Side chains at the interface of a minibinder and methylthioribulose-1-phosphate dehydratase

The surface that the binder covers on methylthioribulose-1-phosphate dehydratase from Picosynechococcus sp. is made of a short stretch of helix, parts of strands and several loops. It mixes acidic and polar side chains with nonpolar ones. The binder has 68 residues, and the changes fall in two of its helices.

Target sequence: MSLENQTQKERLCAVIRQLHTQGKSPATSTNYSFLDEDQVIFVSRSGVDKSQFQPEDFIAVDTMGLPLPPDEGIKPSAETLIHCFIYQNFPGITCVLHTHSVAATLLSGIFAAKQAVTFSGYEVIKGIAGQTTHETAIALPIFANDQDMKSFCQQLAQRQEELNNYGFLIAKHGLYAWGETMAIAKRHLEVWEFMLECELEQLKITPPLAAR

Starting binder: SKLRRMKVEKFKKFLKQDIKYFNYYLNEYKEAKKSGELTPELKEHYLDKIETYTNLAIDYYNKVIKYA

The two are predicted to dock like this:
């Protein structure tokens, strides 16, 4: 294992622990990955307490999510195929993050019938790559929750044109965000999470009549 | 387009990875056969892995050709 891979594992571990401390990675079911310089996908293994996540808890997988030597005996995240889909279909991406924050979970349920949460006017929209003004509307698409990952990735493929802003929601499940670097992936995650929190707080202050 | 060329370069890298693991499992099969350690179960495992990376390589080769 190269020194560069160990450094990347350590950096992503720090992000994971921070997200856990912030309440965005409860229990063991969130997942994280990075793509190394040799295009090897390193994904979080199944069943690990994110507050104690270690570099050795990343395992190497192929593009179909199967463990690569020497990690053949270790079970990757059940959602590994989502990470593989993103790396295969968005060629500049090297980091994928998945959280189970309260805001992402609630709003993805509340707006599931509309299949997206739409944001406009937020200054932080400019933190998403390719966005240069807060005056545009930007949408975070919502996909139906499906434990069959092959079927779920077919949903992603069918609506792939909605994935150009580095994130999506799964209804009553959570948020996926990604980026061309680990720092950019974290920034995109933070932007989406911040706006989701703002929308949730707005609903508490000025709830729509139908939503009550 | 630039996005199309980036896709081709990524597909070529995944193709190279598939060939690497095809060769890895092929070598593991040959070594186990030479050493007399090739049980029917181990043979099936290696042949399944060799087939897996053959199919992945073909898929990525076809993507390179499609987008080139």
């Amino acid at each position: 294992m190269s020194l560069e891979n160990q450094t990347q594992k350590e950096r992503l571990c720090a992000v994971i622990r921070q997200l856990h401390t912030q309440g965005k990675s409860p229990a063991t079911s969130t997942n994280y990955s990075f793509l190394d310089e040799d295009q090897v996908i390193f994904v979080s293994r199944s069943g690990v307490d994110k507050s104690q996540f270690q570099p050795e808890d990343f395992i190497a997988v192929d593009t179909m999510g199967l463990p690569l030597p020497p990690d053949e005996g270790i079970k990757p995240s059940a959602e590994t195929l989502i990470h593989c889909f993103i790396y295969q279909n968005f060629p500049g991406i090297t980091c994928v993050l998945h959280t189970h924050s309260v805001a992402a979970t609630l709003l993805s349920g509340i707006f599931a019938a509309k299949q997206a949460v739409t944001f406009s006017g937020y200054e932080v929209i400019k933190g998403i790559a390719g966005q240069t003004t807060h005056e545009t509307a930007i949408a975070l698409p919502i996909f139906a929750n499906d434990q069959d990952m092959k079927s779920f990735c077919q949903q992603l493929a069918q609506r792939q044109e909605e994935l150009n802003n580095y994130g999506f929601l799964i209804a009553k499940h959570g948020l996926y965000a990604w980026g061309e670097t680990m720092a950019i992936a974290k920034r995109h995650l933070e932007v989406w999470e911040f706006m989701l929190e703002c929308e949730l707080e707005q609903l508490k202050i000025t709830p729509p009549l139908a939503a009550r | 387009s630039k996005l199309r060329r980036m896709k081709v370069e990524k597909f070529k890298k995944f193709l190279k990875q598939d060939i690497k693991y095809f060769n890895y499992y092929l070598n593991e099969y040959k070594e186990a056969k030479k050493s007399g350690e090739l049980t029917p179960e181990l043979k099936e495992h290696y042949l399944d892995k060799i087939e897996t990376y053959t199919n992945l390589a073909i898929d990525y080769y076809n993507k390179v050709i499609k987008y080139a």

All structures and binding outcomes here are computational estimates, and none has been measured. Each round is compared with the parent, the best design up to that point. Residues of the target are labelled as such, and all others belong to the binder.

1. The first change is Tyr60His, in helix 2. The starting binder has no reliable placement on the target, so no contacts can be assigned to Tyr60. The change is predicted to be advantageous, and this variant becomes the parent. His60 rests against target Thr63 and hydrogen-bonds to target Gln88, which suggests that a compact ring suits the space by these polar residues.

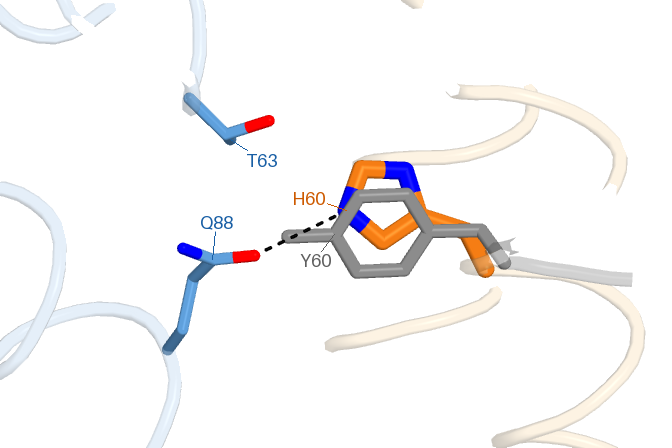
Tyr60His beside target Thr63 and Gln88, with the old side chain gray, the new one orange and target residues blue. Here and below, any dashes link polar atoms that lie close in one sampled model; only those that persist from model to model count as bonds in the text.

2. Lys10Met in helix 1 comes with Tyr53Lys in helix 2. Lys10 hydrogen-bonds to the backbone of target Tyr87 and touches target Pro91, while Tyr53 lies against target Asp62 and Leu68, hydrogen-bonding to the aspartate. The result is a large predicted gain, and both changes are carried forward. Met10 sits on target Gln88 and Pro91 and makes a backbone hydrogen bond to target Gln39. Lys53 forms a salt bridge with target Asp62, and Phe14 loses contact with target Gln88. Either nonpolar packing or charge pairing could be responsible, and this round cannot separate them.

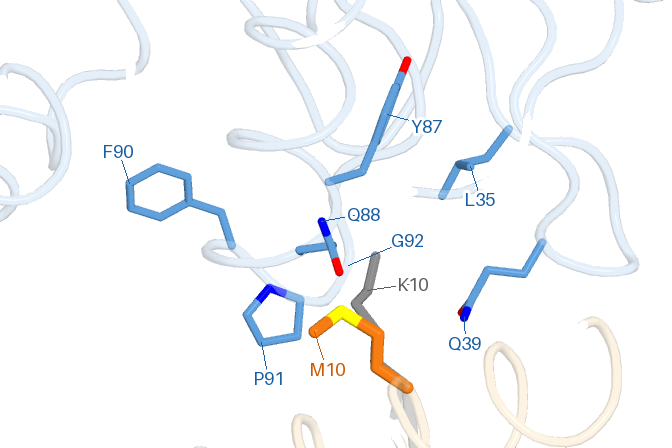
Lys10Met among target residues including Gln39, Tyr87, Gln88 and Pro91.

3. Gln17Asp replaces a helix 1 amide that hydrogen-bonds to the backbone of target Gln39. It is predicted to be severely damaging, and the parent stays. The binder no longer has a dependable position. A plausible cause is the new negative charge, close to a part of the target that already carries Asp38 and Asp62.

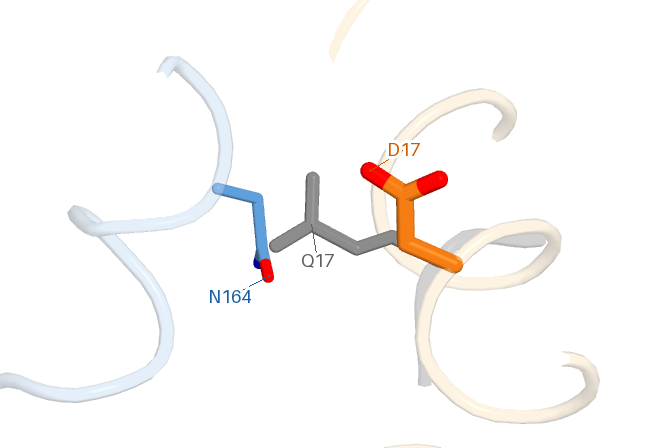
Gln17Asp with target Asn164, the parent overlaid on the variant's pose.

4. This round combines Lys7Met in helix 1 with Thr52Ile and Asp59His in helix 2. Lys7 leans on target Pro91, Thr52 grazes target Met64 and Leu66, and Asp59 has no consistent partner on the target. A large predicted loss follows, so none is kept. The modelled complex is too uncertain to read contacts from, and no single change can be blamed on this evidence.

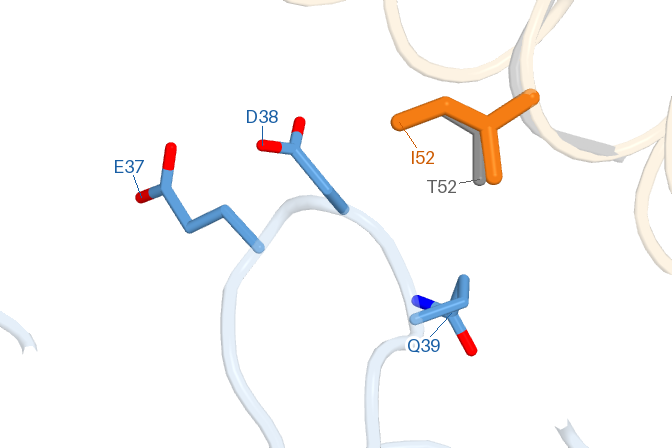
Thr52Ile with target Glu37, Asp38 and Gln39, the parent overlaid on the variant's pose.

5. Met10His, Lys13Asn and Leu56His are made together. In the parent, Met10 covers target Gln88 and Pro91, Lys13 touches target Gln39, and Leu56 in helix 2 meets target Asp62 and Met64. The set is predicted to be damaging and is dropped. His10 hydrogen-bonds to the backbone of target Tyr87 and Gln88, His56 hydrogen-bonds to target Asp62, and Asn13 stays on target Gln39. However, Leu3, Met6 and Lys7 all leave target Pro91. The added polar bonds apparently do not make up for the lost packing.

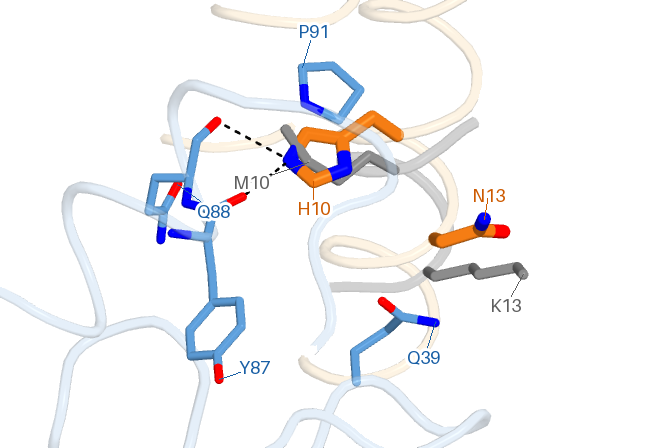
Met10His and Lys13Asn near target Gln39, Tyr87, Gln88 and Pro91.

6. Phe11Ser, Tyr21Glu and Tyr24Leu exchange aromatic residues along helix 1. Phe11 contacts target Gln88, Tyr21 lies over target Leu68 and Pro69, and Tyr24 shares that proline. The predicted loss is large, and the parent is retained. No trustworthy binding arrangement remains. Removing so much ring surface at once probably leaves too little to hold the helix in place, though each change's share is unknown.

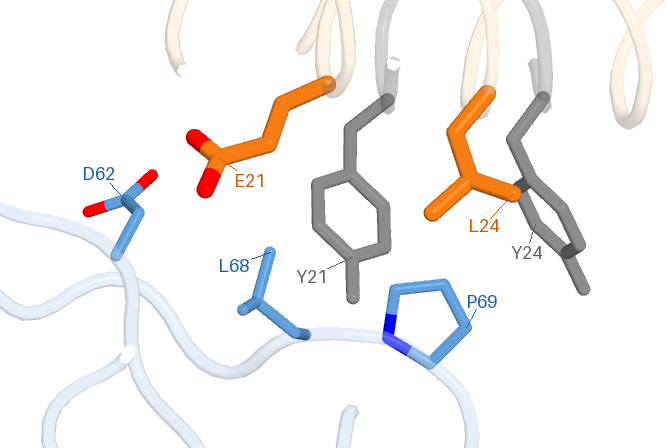
Tyr21Glu and Tyr24Leu with target Asp62, Leu68 and Pro69.

7. Thr52Ile is paired with Asn55Phe in helix 2. Thr52 only brushes target Met64 and Leu66, and Asn55 makes no lasting contact. The pair is predicted to be damaging and is not kept. Ile52 reaches target Leu66 and Phe55 reaches target Met64, but Met10 loses its hydrogen bond to target Gln39, and target Gln88 loses both Phe11 and its bond to His60. The extra bulk may shift the binder slightly.

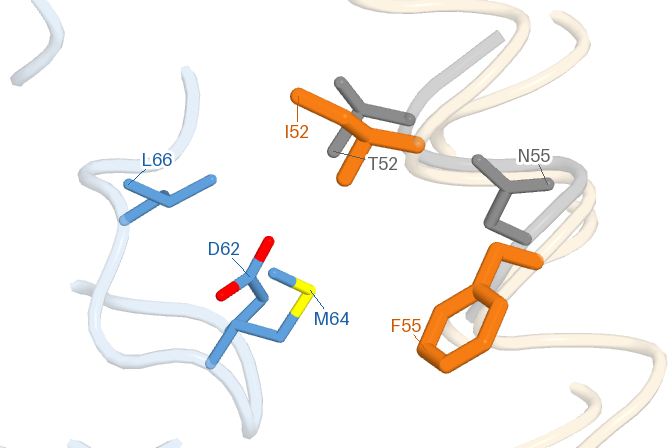
Thr52Ile and Asn55Phe beside target Asp62, Met64 and Leu66.

8. Thr52Ile now stands alone, replacing the same light contact with target Met64 and Leu66. It is predicted to be tolerated, with no clear difference, and the parent stays. Ile52 settles against target Leu66 while Phe11 leaves target Gln88, perhaps an even trade. The loss in round 7 therefore seems to involve Phe55, at least in the company of Ile52.

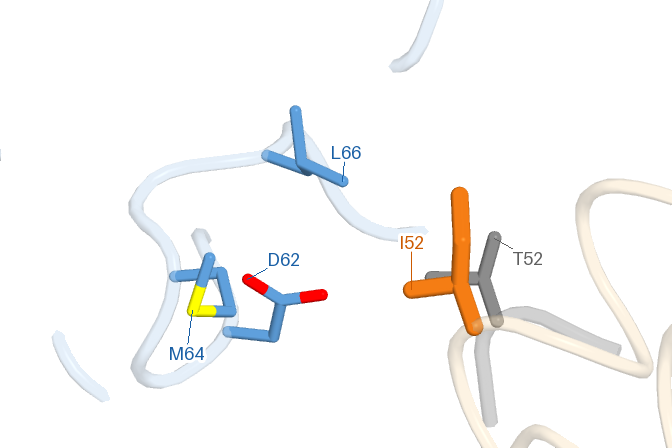
Thr52Ile beside target Asp62, Met64 and Leu66.

9. Lys53Tyr puts the starting residue back in place of the lysine that pairs with target Asp62. The prediction is essentially unchanged, so Lys53 remains. Tyr53 hydrogen-bonds to target Asp62 and lies against it and target Leu68, and Phe14 regains target Gln88. Since either residue serves here, the large predicted gain of round 2 most likely comes from Lys10Met.

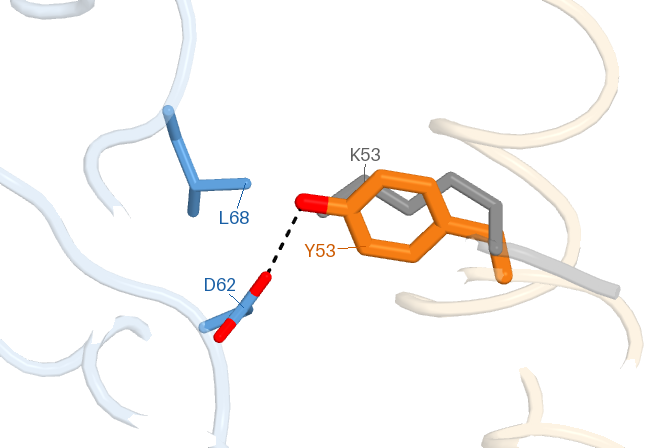
Lys53Tyr with target Asp62 and Leu68.

10. His60Tyr also restores a starting residue. His60 touches target Thr63 and hydrogen-bonds to both it and target Gln88. The reversal brings a predicted loss, in agreement with round 1, and histidine is kept. Tyr60 makes the same contacts, so these do not explain the difference. Elsewhere, Met10 loses its bond to target Gln39, and Phe14 replaces Phe11 on target Gln88, hinting that the longer side chain alters how helix 1 sits.

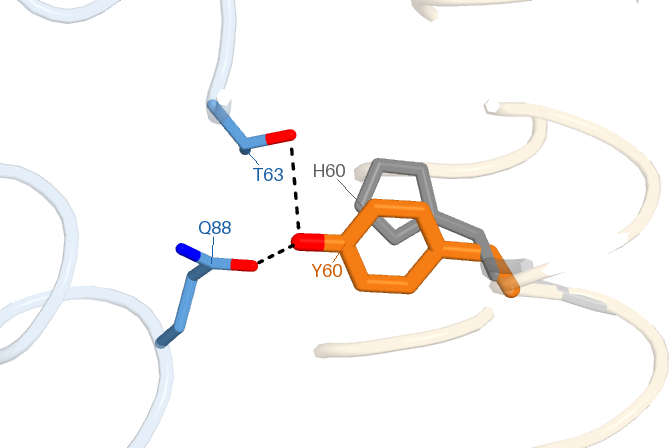
His60Tyr with target Thr63 and Gln88.

11. Gln17Val, Tyr24Val and Tyr25Arg all lie in helix 1. Gln17 bonds to the backbone of target Gln39, both tyrosines touch target Pro69, and Tyr25 also contacts and hydrogen-bonds to target Glu72. Together they are predicted to be tolerated, without displacing the parent. Val17 meets target Gln39 and Val40, Val24 and Arg25 keep the proline covered, and Arg25 forms a salt bridge with target Glu72. Phe14 adds target Tyr87 and Gln88. These gains may be offset as Glu28 nears the like charge of target Glu72, Lys7 leaves target Pro91, and Met10 loses its backbone bond.

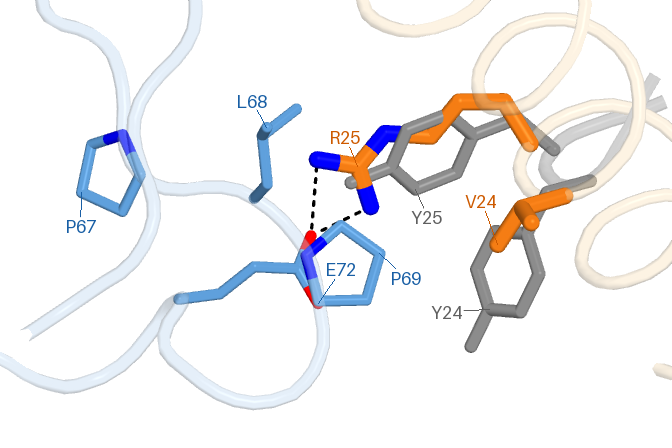
Tyr25Arg and Tyr24Val along target Pro67, Leu68, Pro69 and Glu72.

12. The changes here are Met6Trp, Phe14Asn and Lys53Arg. In helix 1, Met6 touches target Pro91 and Phe14 lies against target Gln39 and Thr63, while Lys53 pairs with target Asp62. The outcome is a predicted loss, and the variant is set aside. Trp6 spreads across target Gln88 through Pro91, Asn14 hydrogen-bonds to target Thr63, and Arg53 preserves the salt bridge. Meanwhile Lys7 and Met10 come off target Pro91, and Asp18 approaches the similarly charged target Asp62. Crowding by tryptophan and removal of the phenyl ring are both possible causes.

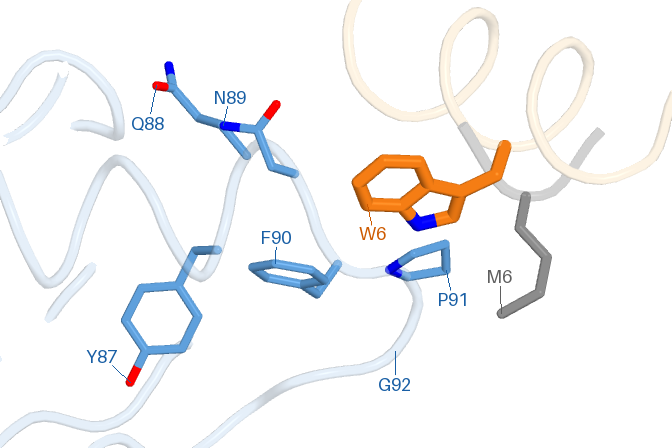
Met6Trp against the target segment from Tyr87 to Gly92.

13. Phe14Asn is next combined with Tyr24Met and Lys53Trp. Phe14 contacts target Gln39 and Thr63, Tyr24 contacts target Pro69, and Lys53 bridges to target Asp62. This combination is predicted to be strongly damaging and is discarded. The binder cannot be placed with any certainty. Both variants carrying Asn14 fare poorly, which suggests that the ring matters, although neither isolates it.

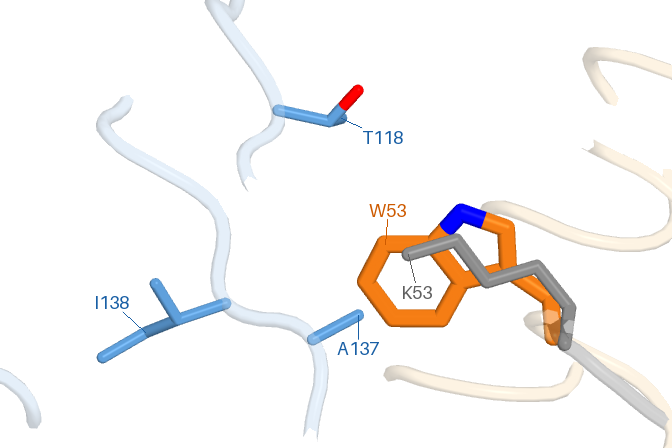
Lys53Trp with target Thr118, Ala137 and Ile138, the parent overlaid on the variant's pose.

14. Lys7Met and Asp59His are tried as a pair. Lys7 rests on target Pro91, and Asp59 has no regular contact across the interface. The predicted loss is large, leaving the parent in place. Again there is no well-defined complex, so the result of round 4 does not require Thr52Ile. The contacts offer no explanation.

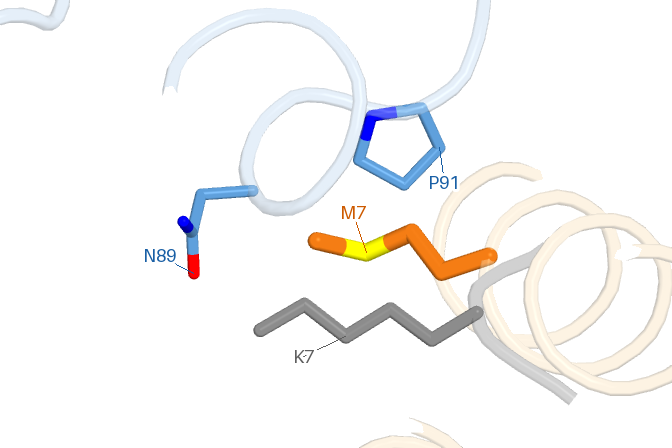
Lys7Met near target Asn89 and Pro91.

15. Lys7Met is joined by Gln17Ala and Asn55Phe. Lys7 touches target Pro91, Gln17 bonds to the backbone of target Gln39, and Asn55 has no stable partner. There is a slight predicted gain, and all three pass into the new parent. Met7 stays on the proline, Ala17 skims target Asp38 and Gln39, and Phe55 just reaches target Met64. Met10 loses its backbone bond, but Phe14 gains target Leu35, Tyr87 and Gln88. The small alanine may let helix 1 settle closer, though the credit cannot be divided. As Met7 is acceptable here, suspicion for rounds 4 and 14 falls on Asp59His, alone or combined with it.

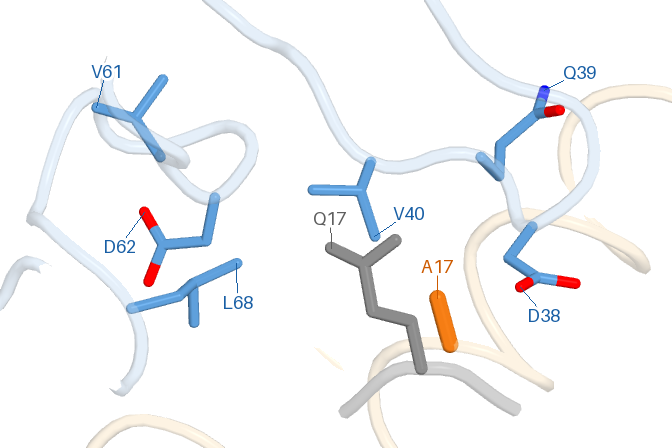
Gln17Ala among target residues including Asp38, Gln39, Val40 and Asp62.

16. His60Phe replaces the ring that touches target Thr63 and hydrogen-bonds to it and target Gln88. The change is predicted to be tolerated, about level with the parent, which keeps His60. Phe60 retains the packing without either hydrogen bond. Those bonds thus appear dispensable in this design, and tyrosine's drawback may lie in its added hydroxyl group.

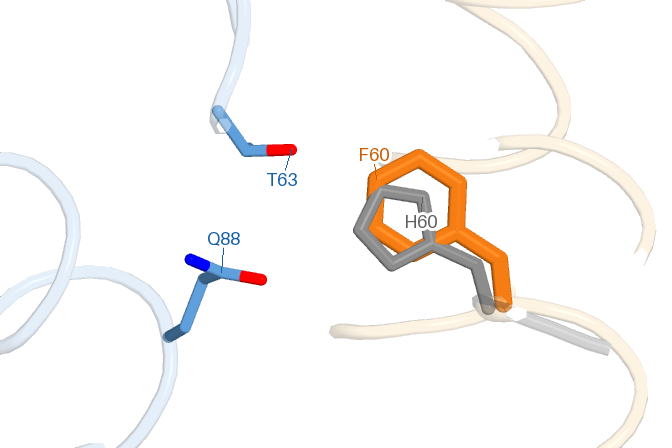
His60Phe with target Thr63 and Gln88.

17. Met6Lys, Phe11Tyr and Tyr21Leu are made along helix 1. Met6 contacts target Pro91, Phe11 contacts target Gln88, and Tyr21 spans target Leu68 and Pro69. The set is predicted to be damaging and is not adopted. Lys6 still touches target Pro91, Tyr11 hydrogen-bonds to the backbone of target Gln88, and Lys20 and Lys49 gain salt bridges to target Asp38 and Glu72, respectively. Yet Leu21 misses target Pro69, Leu3 leaves target Pro91, and Phe14 leaves target Leu35 and Tyr87. As in round 5, new polar contacts seem a poor exchange for packing.

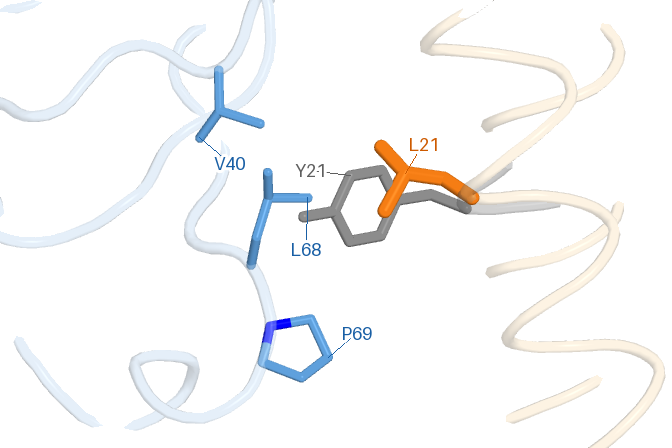
Tyr21Leu with target Val40, Leu68 and Pro69.

The best design overall is that of round 15, a large predicted gain over the start, with a confidently modelled interface. It carries Lys7Met, Lys10Met, Gln17Ala, Tyr53Lys, Asn55Phe and Tyr60His.

Final binder: SKLRRMMVEMFKKFLKADIKYFNYYLNEYKEAKKSGELTPELKEHYLDKIETKTFLAIDHYNKVIKYA

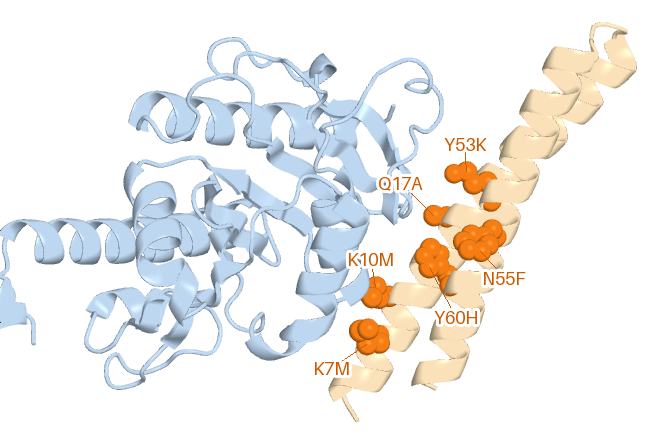
The whole final complex, with the target pale blue, the binder pale orange and the side chains that differ from the start as orange spheres.

Against this target, the predictions favor a run of nonpolar and aromatic side chains along helix 1. Methionine at position 10 has the clearest support, joining Leu3, Met6 and Met7 around target Pro91. Phe11 meets target Gln88, and Phe14 sits among target Leu35, Gln39, Thr63, Tyr87 and Gln88. Tyrosines at 21, 24 and 25 cover the target loop around Pro69, although valine at 24 and arginine at 25 are accepted in one combination. Position 17 suits an uncharged residue, whether glutamine, valine or alanine.

On helix 2, the predictions favor lysine or tyrosine at 53 facing target Asp62, leucine at 56 against target Asp62 and Met64, and histidine or phenylalanine at 60 against target Thr63. They disfavor aspartate at 17 and tyrosine at 60 and, on the weaker evidence of combined changes, asparagine at 14 and histidine at 59. More broadly, they argue against adding hydrogen bonds or salt bridges at the cost of packing around target Pro69 and Pro91.